The target is a helix-turn-helix domain-containing protein from Blautia.

Target sequence: MEYNKTELKKYNYLIGQKIKVIRDLKGFKQDYVSEKLGISSGHYSNIENGHKTCTLYILIKLCQILDTTPNEILSDCVPLDHDEKETFIIEMQRSLKADEKEFLVAFQMILNKYLEDKR

Starting antibody Fv, numbered sequentially along each chain: VH: QVQLVQSGAEVKKPGSSVKVSCKASGYTFTSYQISWVRQAPGQGLEYLGIINPEIGNPNYNEKFKGRVTITADKSTSTAYMELSSLRSEDTAVYYCARSEFGFGSRGSVADVWGQGTMVTVSS VL: DVVMTQSPLSLPVTLGQPASISCRSSQSLQTLFSSPLLYWFQQRPGQSPRRLIYEVSNRASGVPDRFSGSGSGTDFTLKISRVEAEDVGVYYCMQVHKRVFTFGQGTKLEIK

The predicted pose of the binder on its target:
Amino acid sequence: MEYNKTELKKYNYLIGQKIKVIRDLKGFKQDYVSEKLGISSGHYSNIENGHKTCTLYILIKLCQILDTTPNEILSDCVPLDHDEKETFIIEMQRSLKADEKEFLVAFQMILNKYLEDKR
Amino acid sequence: QVQLVQSGAEVKKPGSSVKVSCKASGYTFTSYQISWVRQAPGQGLEYLGIINPEIGNPNYNEKFKGRVTITADKSTSTAYMELSSLRSEDTAVYYCARSEFGFGSRGSVADVWGQGTMVTVSS
Amino acid sequence: DVVMTQSPLSLPVTLGQPASISCRSSQSLQTLFSSPLLYWFQQRPGQSPRRLIYEVSNRASGVPDRFSGSGSGTDFTLKISRVEAEDVGVYYCMQVHKRVFTFGQGTKLEIK
Repeated sequence: MEYNKTELKKYNYLIGQKIKVIRDLKGFKQDYVSEKLGISSGHYSNIENGHKTCTLYILIKLCQILDTTPNEILSDCVPLDHDEKETFIIEMQRSLKADEKEFLVAFQMILNKYLEDKR
Repeated sequence: QVQLVQSGAEVKKPGSSVKVSCKASGYTFTSYQISWVRQAPGQGLEYLGIINPEIGNPNYNEKFKGRVTITADKSTSTAYMELSSLRSEDTAVYYCARSEFGFGSRGSVADVWGQGTMVTVSS
Repeated sequence: DVVMTQSPLSLPVTLGQPASISCRSSQSLQTLFSSPLLYWFQQRPGQSPRRLIYEVSNRASGVPDRFSGSGSGTDFTLKISRVEAEDVGVYYCMQVHKRVFTFGQGTKLEIK
């Protein structure tokens, strides 16, 4: 499966910047978060700067550590309305490898449940 | 039940320092950040800074040019704000307030305030 | 840096009549999946500030339903549907950005 490398770099940057904003709002330093994640400070710094991809596992752990949601971290990557969100999820499913689709389905279910609970 | 109780009023000379305390009770002190806000007589509210007591990571208003120091003591559940090189225009009521910014907790931003501490700077 | 501008700065109102206070930010506070960190406070004479509204439109516990907040982007509004004598005081909007609190100038509400 071939990724759009320009889009991947864009998403890595937007996600990293959102993680940084949320961490700063919590008053946490990078070293504190990287320790909680069990990864090196350099690896974590590269996630915030967009140089490395935030994996689904790390995203889930970050939501717990930062007391935030996937919606907030992904907010600049995801369309504004319900129909656009569904289109985005469908396009992600088409771009992912077969072994990654189970994570996307689980993530979509968690995201939809979260959005329903916010109402 | 949830309370922020501040130290008493102070009268200071120009050039000296003041340290105001803010003692928290009724909640887990390290779960909320403590911010400091002042109000000069007849004036509006002005942010001074904030600290996360869990790790001690303060952030300050640039206007105060390094004159403000904010600290927290986990063992006594108390935050402190120290303002140095006092001027007459620093005469104000100084407030502490607590905030939490996590998901579902943003209803707790500045939800509890201290009673205020009057600091008078006069020659 | 974000600047918060309130209008009017002085608001004389007749008892039982509505009141409206405007708050404008110098840059958009809009987010996709969460409400802006935009808050309203009431300060009665001689008292500490009391939070009325959190995240644009949510009433804090114990705040009467005659208080409502609305807005998006750069423009936010606090409304009081029927002003009562106890509503006298100064009202502040406030936003949070990178842990910095920025207050509007305040609006003094008085009974005519």

All structures and effects described here come from computation, not from experiment.

## Mutant 1

Problem: What happens on changing heavy-chain glutamate 100 to tryptophan?

Solution: The modelled interaction gets much weaker. Glu100, in CDR-H3, forms a salt bridge with target Lys26, despite lying near the like-charged Asp67. Tryptophan yields no reliable pose, probably because it is bulky and cannot pair with lysine's charge.

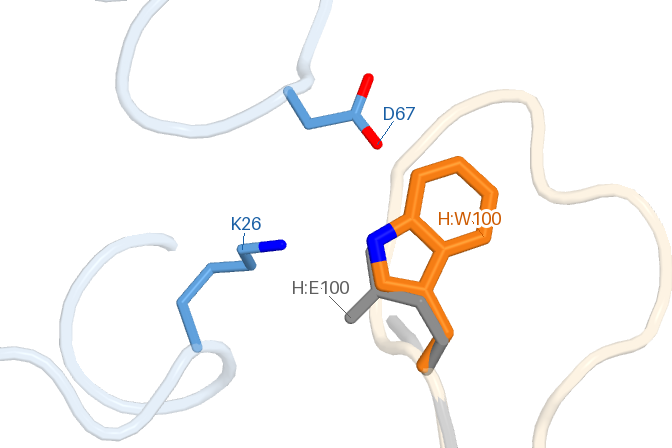
Heavy-chain glutamate 100 (gray) to tryptophan (orange), overlaid on the parent pose beside target Lys26 and Asp67 (blue). Each close-up shows one of several predicted models, with close polar atoms joined by dashes; some don't hold up in repeat predictions, and the text doesn't count them.

## Mutant 2

Problem: How does light-chain leucine 32 to valine fare?

Solution: Predicted affinity is about the same, so leucine stays. In CDR-L1, Leu32 rests against target Ser75, whereas the shorter valine only grazes Asp76 and Lys85. These contacts seem to matter little.

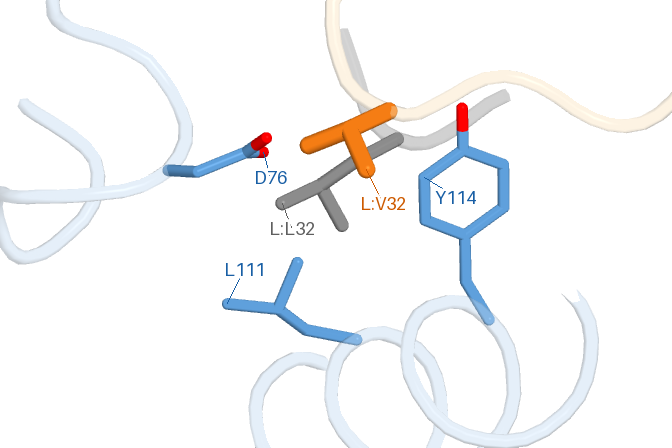
Light-chain leucine 32 to valine in the mutant's pose, with target Asp76, Leu111 and Tyr114.

## Mutant 3

Problem: What does heavy-chain glutamine 33 to phenylalanine do?

Solution: It brings a large predicted loss. Gln33, in CDR-H1, hydrogen-bonds to the backbone of target Leu25 and Lys26. A phenyl ring cannot replace those bonds, which may explain why the complex is no longer modelled reliably.

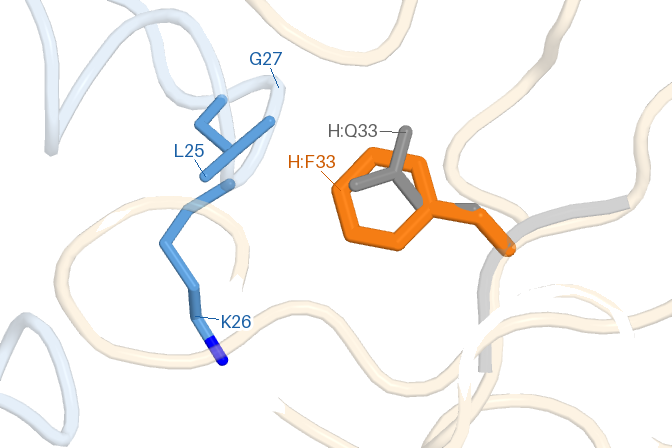
Heavy-chain glutamine 33 to phenylalanine on the parent pose, with target Leu25, Lys26 and Gly27.

## Mutant 4

Problem: What follows from light-chain arginine 99 to lysine?

Solution: Predicted affinity is far lower. Arg99, in CDR-L3, lies against target Asp24, Leu25 and Gly27, while lysine leaves the pose uncertain. Both are positive, so arginine's reach and flat guanidinium group probably matter.

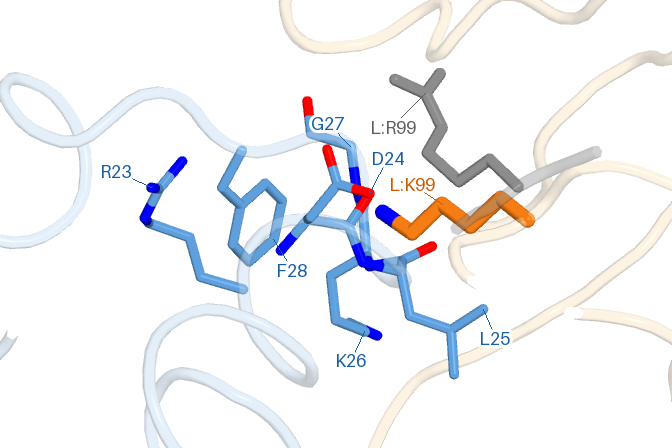
Light-chain arginine 99 to lysine on the parent pose, with target Arg23 through Phe28.

## Mutant 5

Problem: How does heavy-chain asparagine 52 to isoleucine compare with the parent sequence?

Solution: It comes out far behind in the prediction. Asn52, in CDR-H2, hydrogen-bonds to the backbone of target Lys26. Isoleucine gives no dependable pose, plausibly because its branched hydrocarbon cannot form that bond.

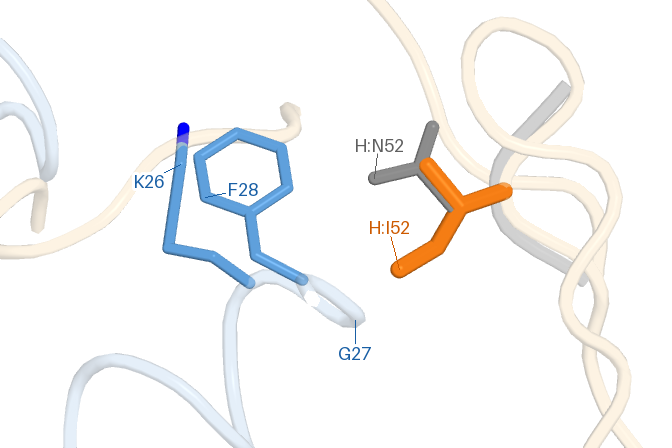
Heavy-chain asparagine 52 to isoleucine on the parent pose, with target Lys26, Gly27 and Phe28.

## Mutant 6

Problem: What is the effect of heavy-chain phenylalanine 103 to isoleucine?

Solution: The mutant is predicted to bind more weakly. Phe103, in CDR-H3, bonds backbone to backbone with target Asp67 and contacts Thr68, Thr69 and Tyr114. Isoleucine's placement is uncertain, suggesting that this surface prefers a broad ring.

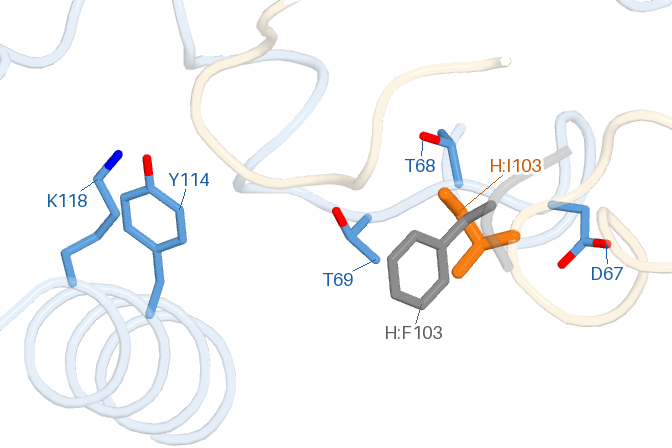
Heavy-chain phenylalanine 103 to isoleucine, with target Asp67, Thr68, Thr69 and Tyr114.

## Mutant 7

Problem: What do heavy-chain phenylalanine 103 to arginine and arginine 106 to glycine do together?

Solution: The result is a predicted loss. The pair removes both the ring and Arg106's salt bridge to target Glu72, and no trustworthy pose emerges. The two effects cannot be separated here.

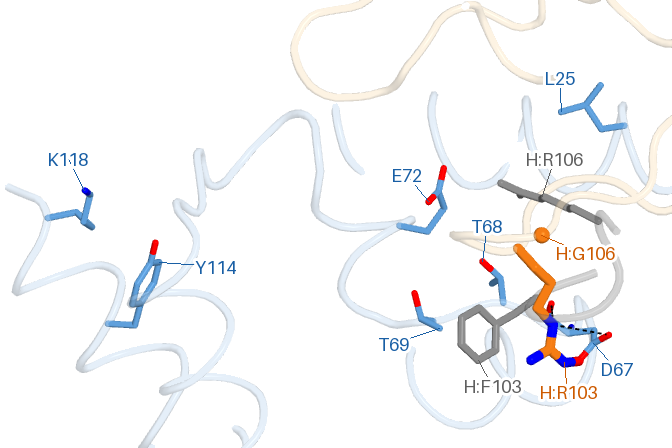
Heavy-chain phenylalanine 103 to arginine and arginine 106 to glycine, with target Asp67, Thr69 and Glu72.

## Mutant 8

Problem: How does heavy-chain glycine 104 to arginine fare?

Solution: Predicted affinity is higher, and this becomes the parent sequence. Gly104 has no lasting contact, whereas Arg104 leans on target Asp67 and hydrogen-bonds to it through its own backbone. No salt bridge appears, so packing and a less flexible CDR-H3 may be responsible.

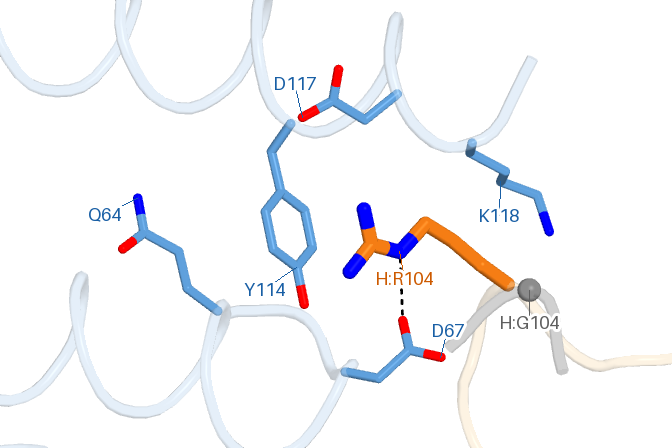
Heavy-chain glycine 104 to arginine, with target Gln64, Asp67 and Asp117.

## Mutant 9

Problem: What comes of pairing heavy-chain isoleucine 55 to valine with heavy-chain phenylalanine 103 to tyrosine?

Solution: The modelled interaction gets stronger, and both mutations are kept. Val55 retains contact with target Phe28 and Tyr32 but gives up Lys29. Tyr103 preserves the backbone pairing with target Asp67, adding contacts with Tyr114 and Leu115 and a backbone hydrogen bond to Lys118.

Heavy-chain Glu54, Phe101 and Ser105 also gain hydrogen bonds to target Tyr32, Lys26 and Asp67, respectively. Neither mutation can be credited alone.

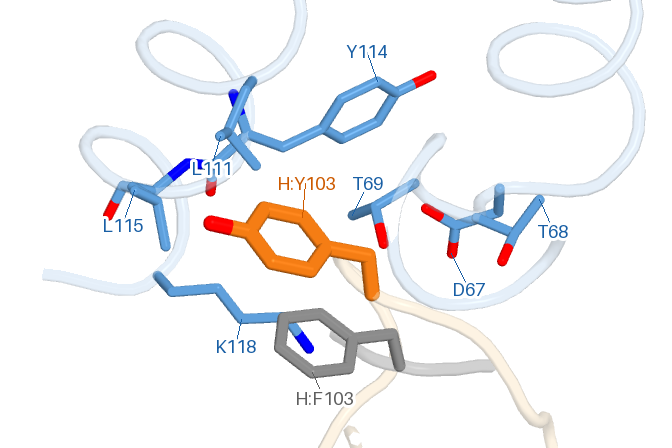
Heavy-chain phenylalanine 103 to tyrosine, with target Asp67, Tyr114, Leu115 and Lys118.

## Mutant 10

Problem: What does heavy-chain arginine 106 to glycine do by itself?

Solution: It causes a large predicted loss. In this parent sequence Arg106 has no persistent target contact, and neither does glycine, so contacts do not explain the result. Glycine may loosen CDR-H3.

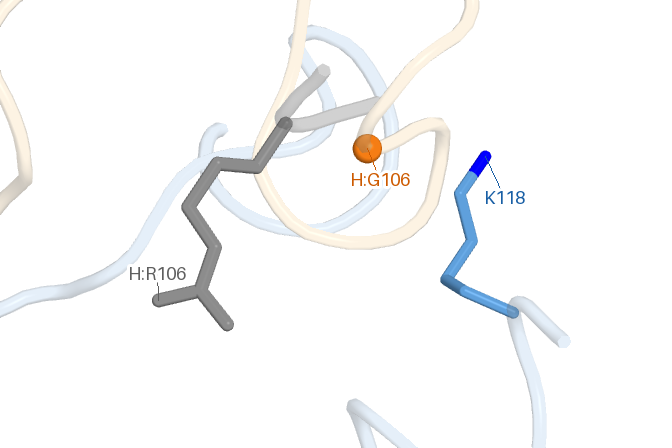
Heavy-chain arginine 106 to glycine, with target Lys118.

## Mutant 11

Problem: Where does light-chain leucine 32 to lysine rank?

Solution: It is roughly level in the prediction and is not adopted. Leucine, now against target Leu80, gives way to a lysine that touches Ser75 and bonds to its backbone. The position again looks tolerant.

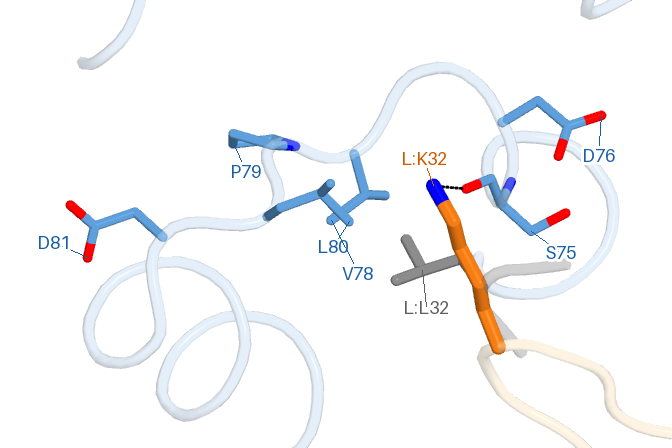
Light-chain leucine 32 to lysine, with target Ser75, Asp76 and Leu80.

## Mutant 12

Problem: What happens with heavy-chain asparagine 52 to aspartate plus heavy-chain arginine 106 to lysine?

Solution: The mutant is predicted to bind far more weakly, and its pose is unreliable. Asn52 bonds to the backbone of target Lys26 and sits against Gly27 and Phe28, while Arg106 has no regular partner. Aspartate lacks asparagine's hydrogen-bond donor, a plausible cause, although the lysine may contribute.

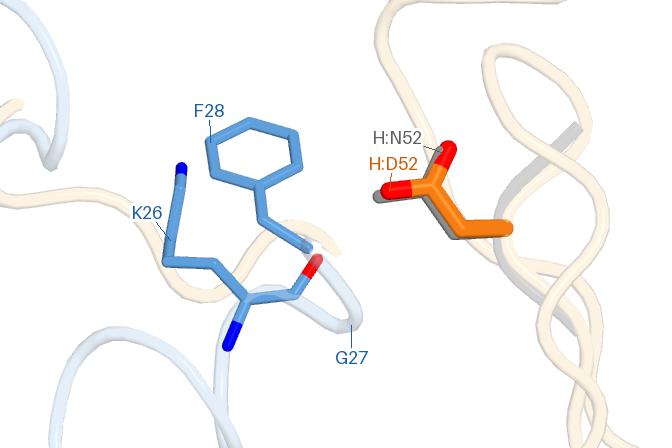
Heavy-chain asparagine 52 to aspartate on the parent pose, with target Lys26, Gly27 and Phe28.

## Mutant 13

Problem: What is the effect of heavy-chain glycine 102 to arginine?

Solution: Predicted affinity is much lower. Glycine just brushes target Asp67. Arginine forms a salt bridge there but also approaches the positive Lys26. The pose moves, and heavy-chain Asn52 and Glu54 lose target Gly27 and Tyr32, respectively. Bulk and repulsion apparently outweigh the new bridge.

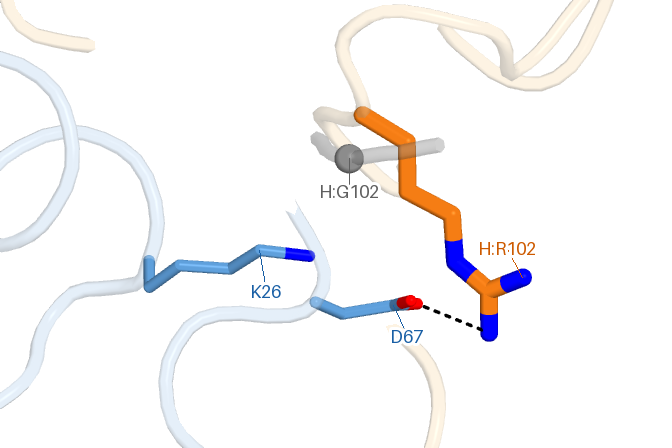
Heavy-chain glycine 102 to arginine, with target Lys26 and Asp67.

## Mutant 14

Problem: How does heavy-chain valine 55 to glutamate compare?

Solution: It comes out behind in the prediction. Glutamate keeps valine's contacts with target Phe28 and Tyr32 and adds Lys29, but this aromatic patch probably prefers a nonpolar partner. Heavy-chain Phe101 and Ser105 also lose hydrogen bonds, although Arg106 regains its bridge to target Glu72.

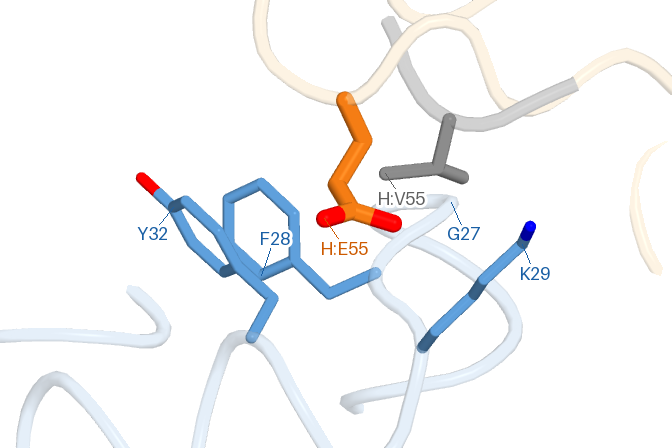
Heavy-chain valine 55 to glutamate, with target Phe28, Lys29 and Tyr32.

## Mutant 15

Problem: What results from heavy-chain tyrosine 103 to phenylalanine with light-chain arginine 99 to lysine?

Solution: The modelled interaction gets far weaker. Phe103 keeps the backbone pairing with target Asp67 but trades Tyr114, Leu115 and Lys118 for Thr68 and Glu72. Lys99 bonds to the backbone of target Asp24 but loses Gly27. Mutant 4 casts suspicion on the lysine, while phenylalanine's share is unknown.

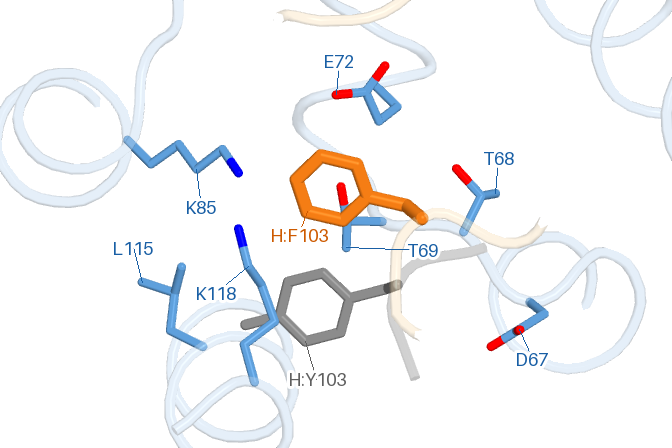
Heavy-chain tyrosine 103 to phenylalanine, with target Asp67, Thr69, Glu72 and Lys118.

## Mutant 16

Problem: What does light-chain serine 34 to glycine do?

Solution: It gives a predicted gain and joins the parent sequence. Serine hydrogen-bonds to target Glu72, which glycine scarcely reaches. The binder repositions: light-chain Gln30 and Leu32 meet target Leu25, and Leu32 also meets Glu72, while light-chain Phe33 leaves target Ser75 and Lys85. Removing the side chain may let CDR-L1 settle more favorably.

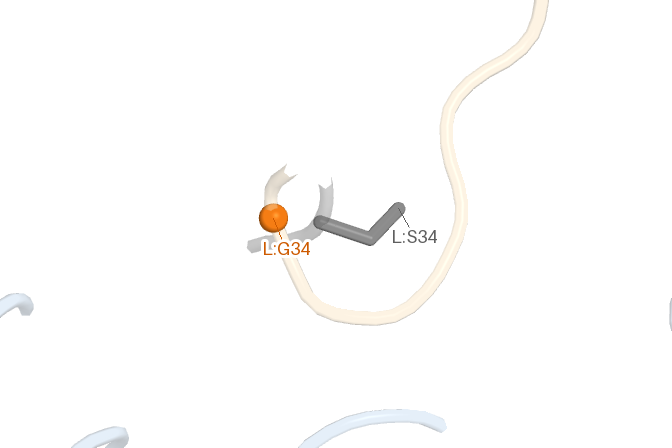
Light-chain serine 34 to glycine, with the parent overlaid on the mutant's pose.

## Mutant 17

Problem: What follows from heavy-chain arginine 104 to glycine?

Solution: Predicted affinity is far lower, so arginine stays. Its packing and hydrogen bond with target Asp67 vanish, the pose changes, and heavy-chain Tyr103 also loses a bond to Asp67. As in mutant 8, arginine seems to steady the loop.

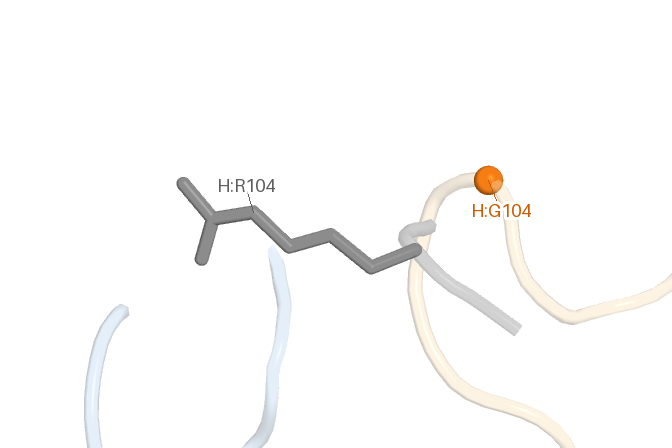
Heavy-chain arginine 104 to glycine, with the parent overlaid on the mutant's pose.

## What the predictions favor

The best design is mutant 16, far ahead of the start in the prediction. It carries heavy-chain Val55, Tyr103 and Arg104, and light-chain Gly34.

Final sequence: VH: QVQLVQSGAEVKKPGSSVKVSCKASGYTFTSYQISWVRQAPGQGLEYLGIINPEVGNPNYNEKFKGRVTITADKSTSTAYMELSSLRSEDTAVYYCARSEFGYRSRGSVADVWGQGTMVTVSS VL: DVVMTQSPLSLPVTLGQPASISCRSSQSLQTLFGSPLLYWFQQRPGQSPRRLIYEVSNRASGVPDRFSGSGSGTDFTLKISRVEAEDVGVYYCMQVHKRVFTFGQGTKLEIK

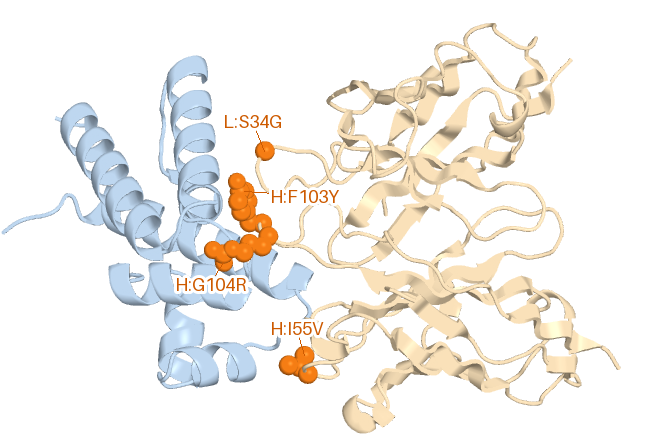
The final complex, with the target pale blue, the binder pale orange and side chains that differ from the start as orange spheres.

Along target Asp24 to Tyr32, the predictions favor amides that bond to exposed backbone, as heavy-chain Gln33, Asn52 and the unvaried Asn57 do. They also favor acidic heavy-chain Glu100 opposite target Lys26, nonpolar heavy-chain Val55 against target Phe28 and Tyr32, and light-chain Arg99 across target Asp24, Leu25 and Gly27.

Around target Asp67, they favor backbone hydrogen bonds from a heavy-chain loop with glycine at 102, an aromatic ring at 103 and arginine at 104. Arginine is also preferred at 106, even without a steady contact. In the light chain, glycine suits position 34, and position 32 tolerates valine or lysine, at least alongside Ser34.

The predictions argue against hydrophobic replacements for heavy-chain Gln33, Asn52 and Glu100, glutamate at heavy-chain 55, arginine at 102, glycine at 104 or 106, and lysine at light-chain 99.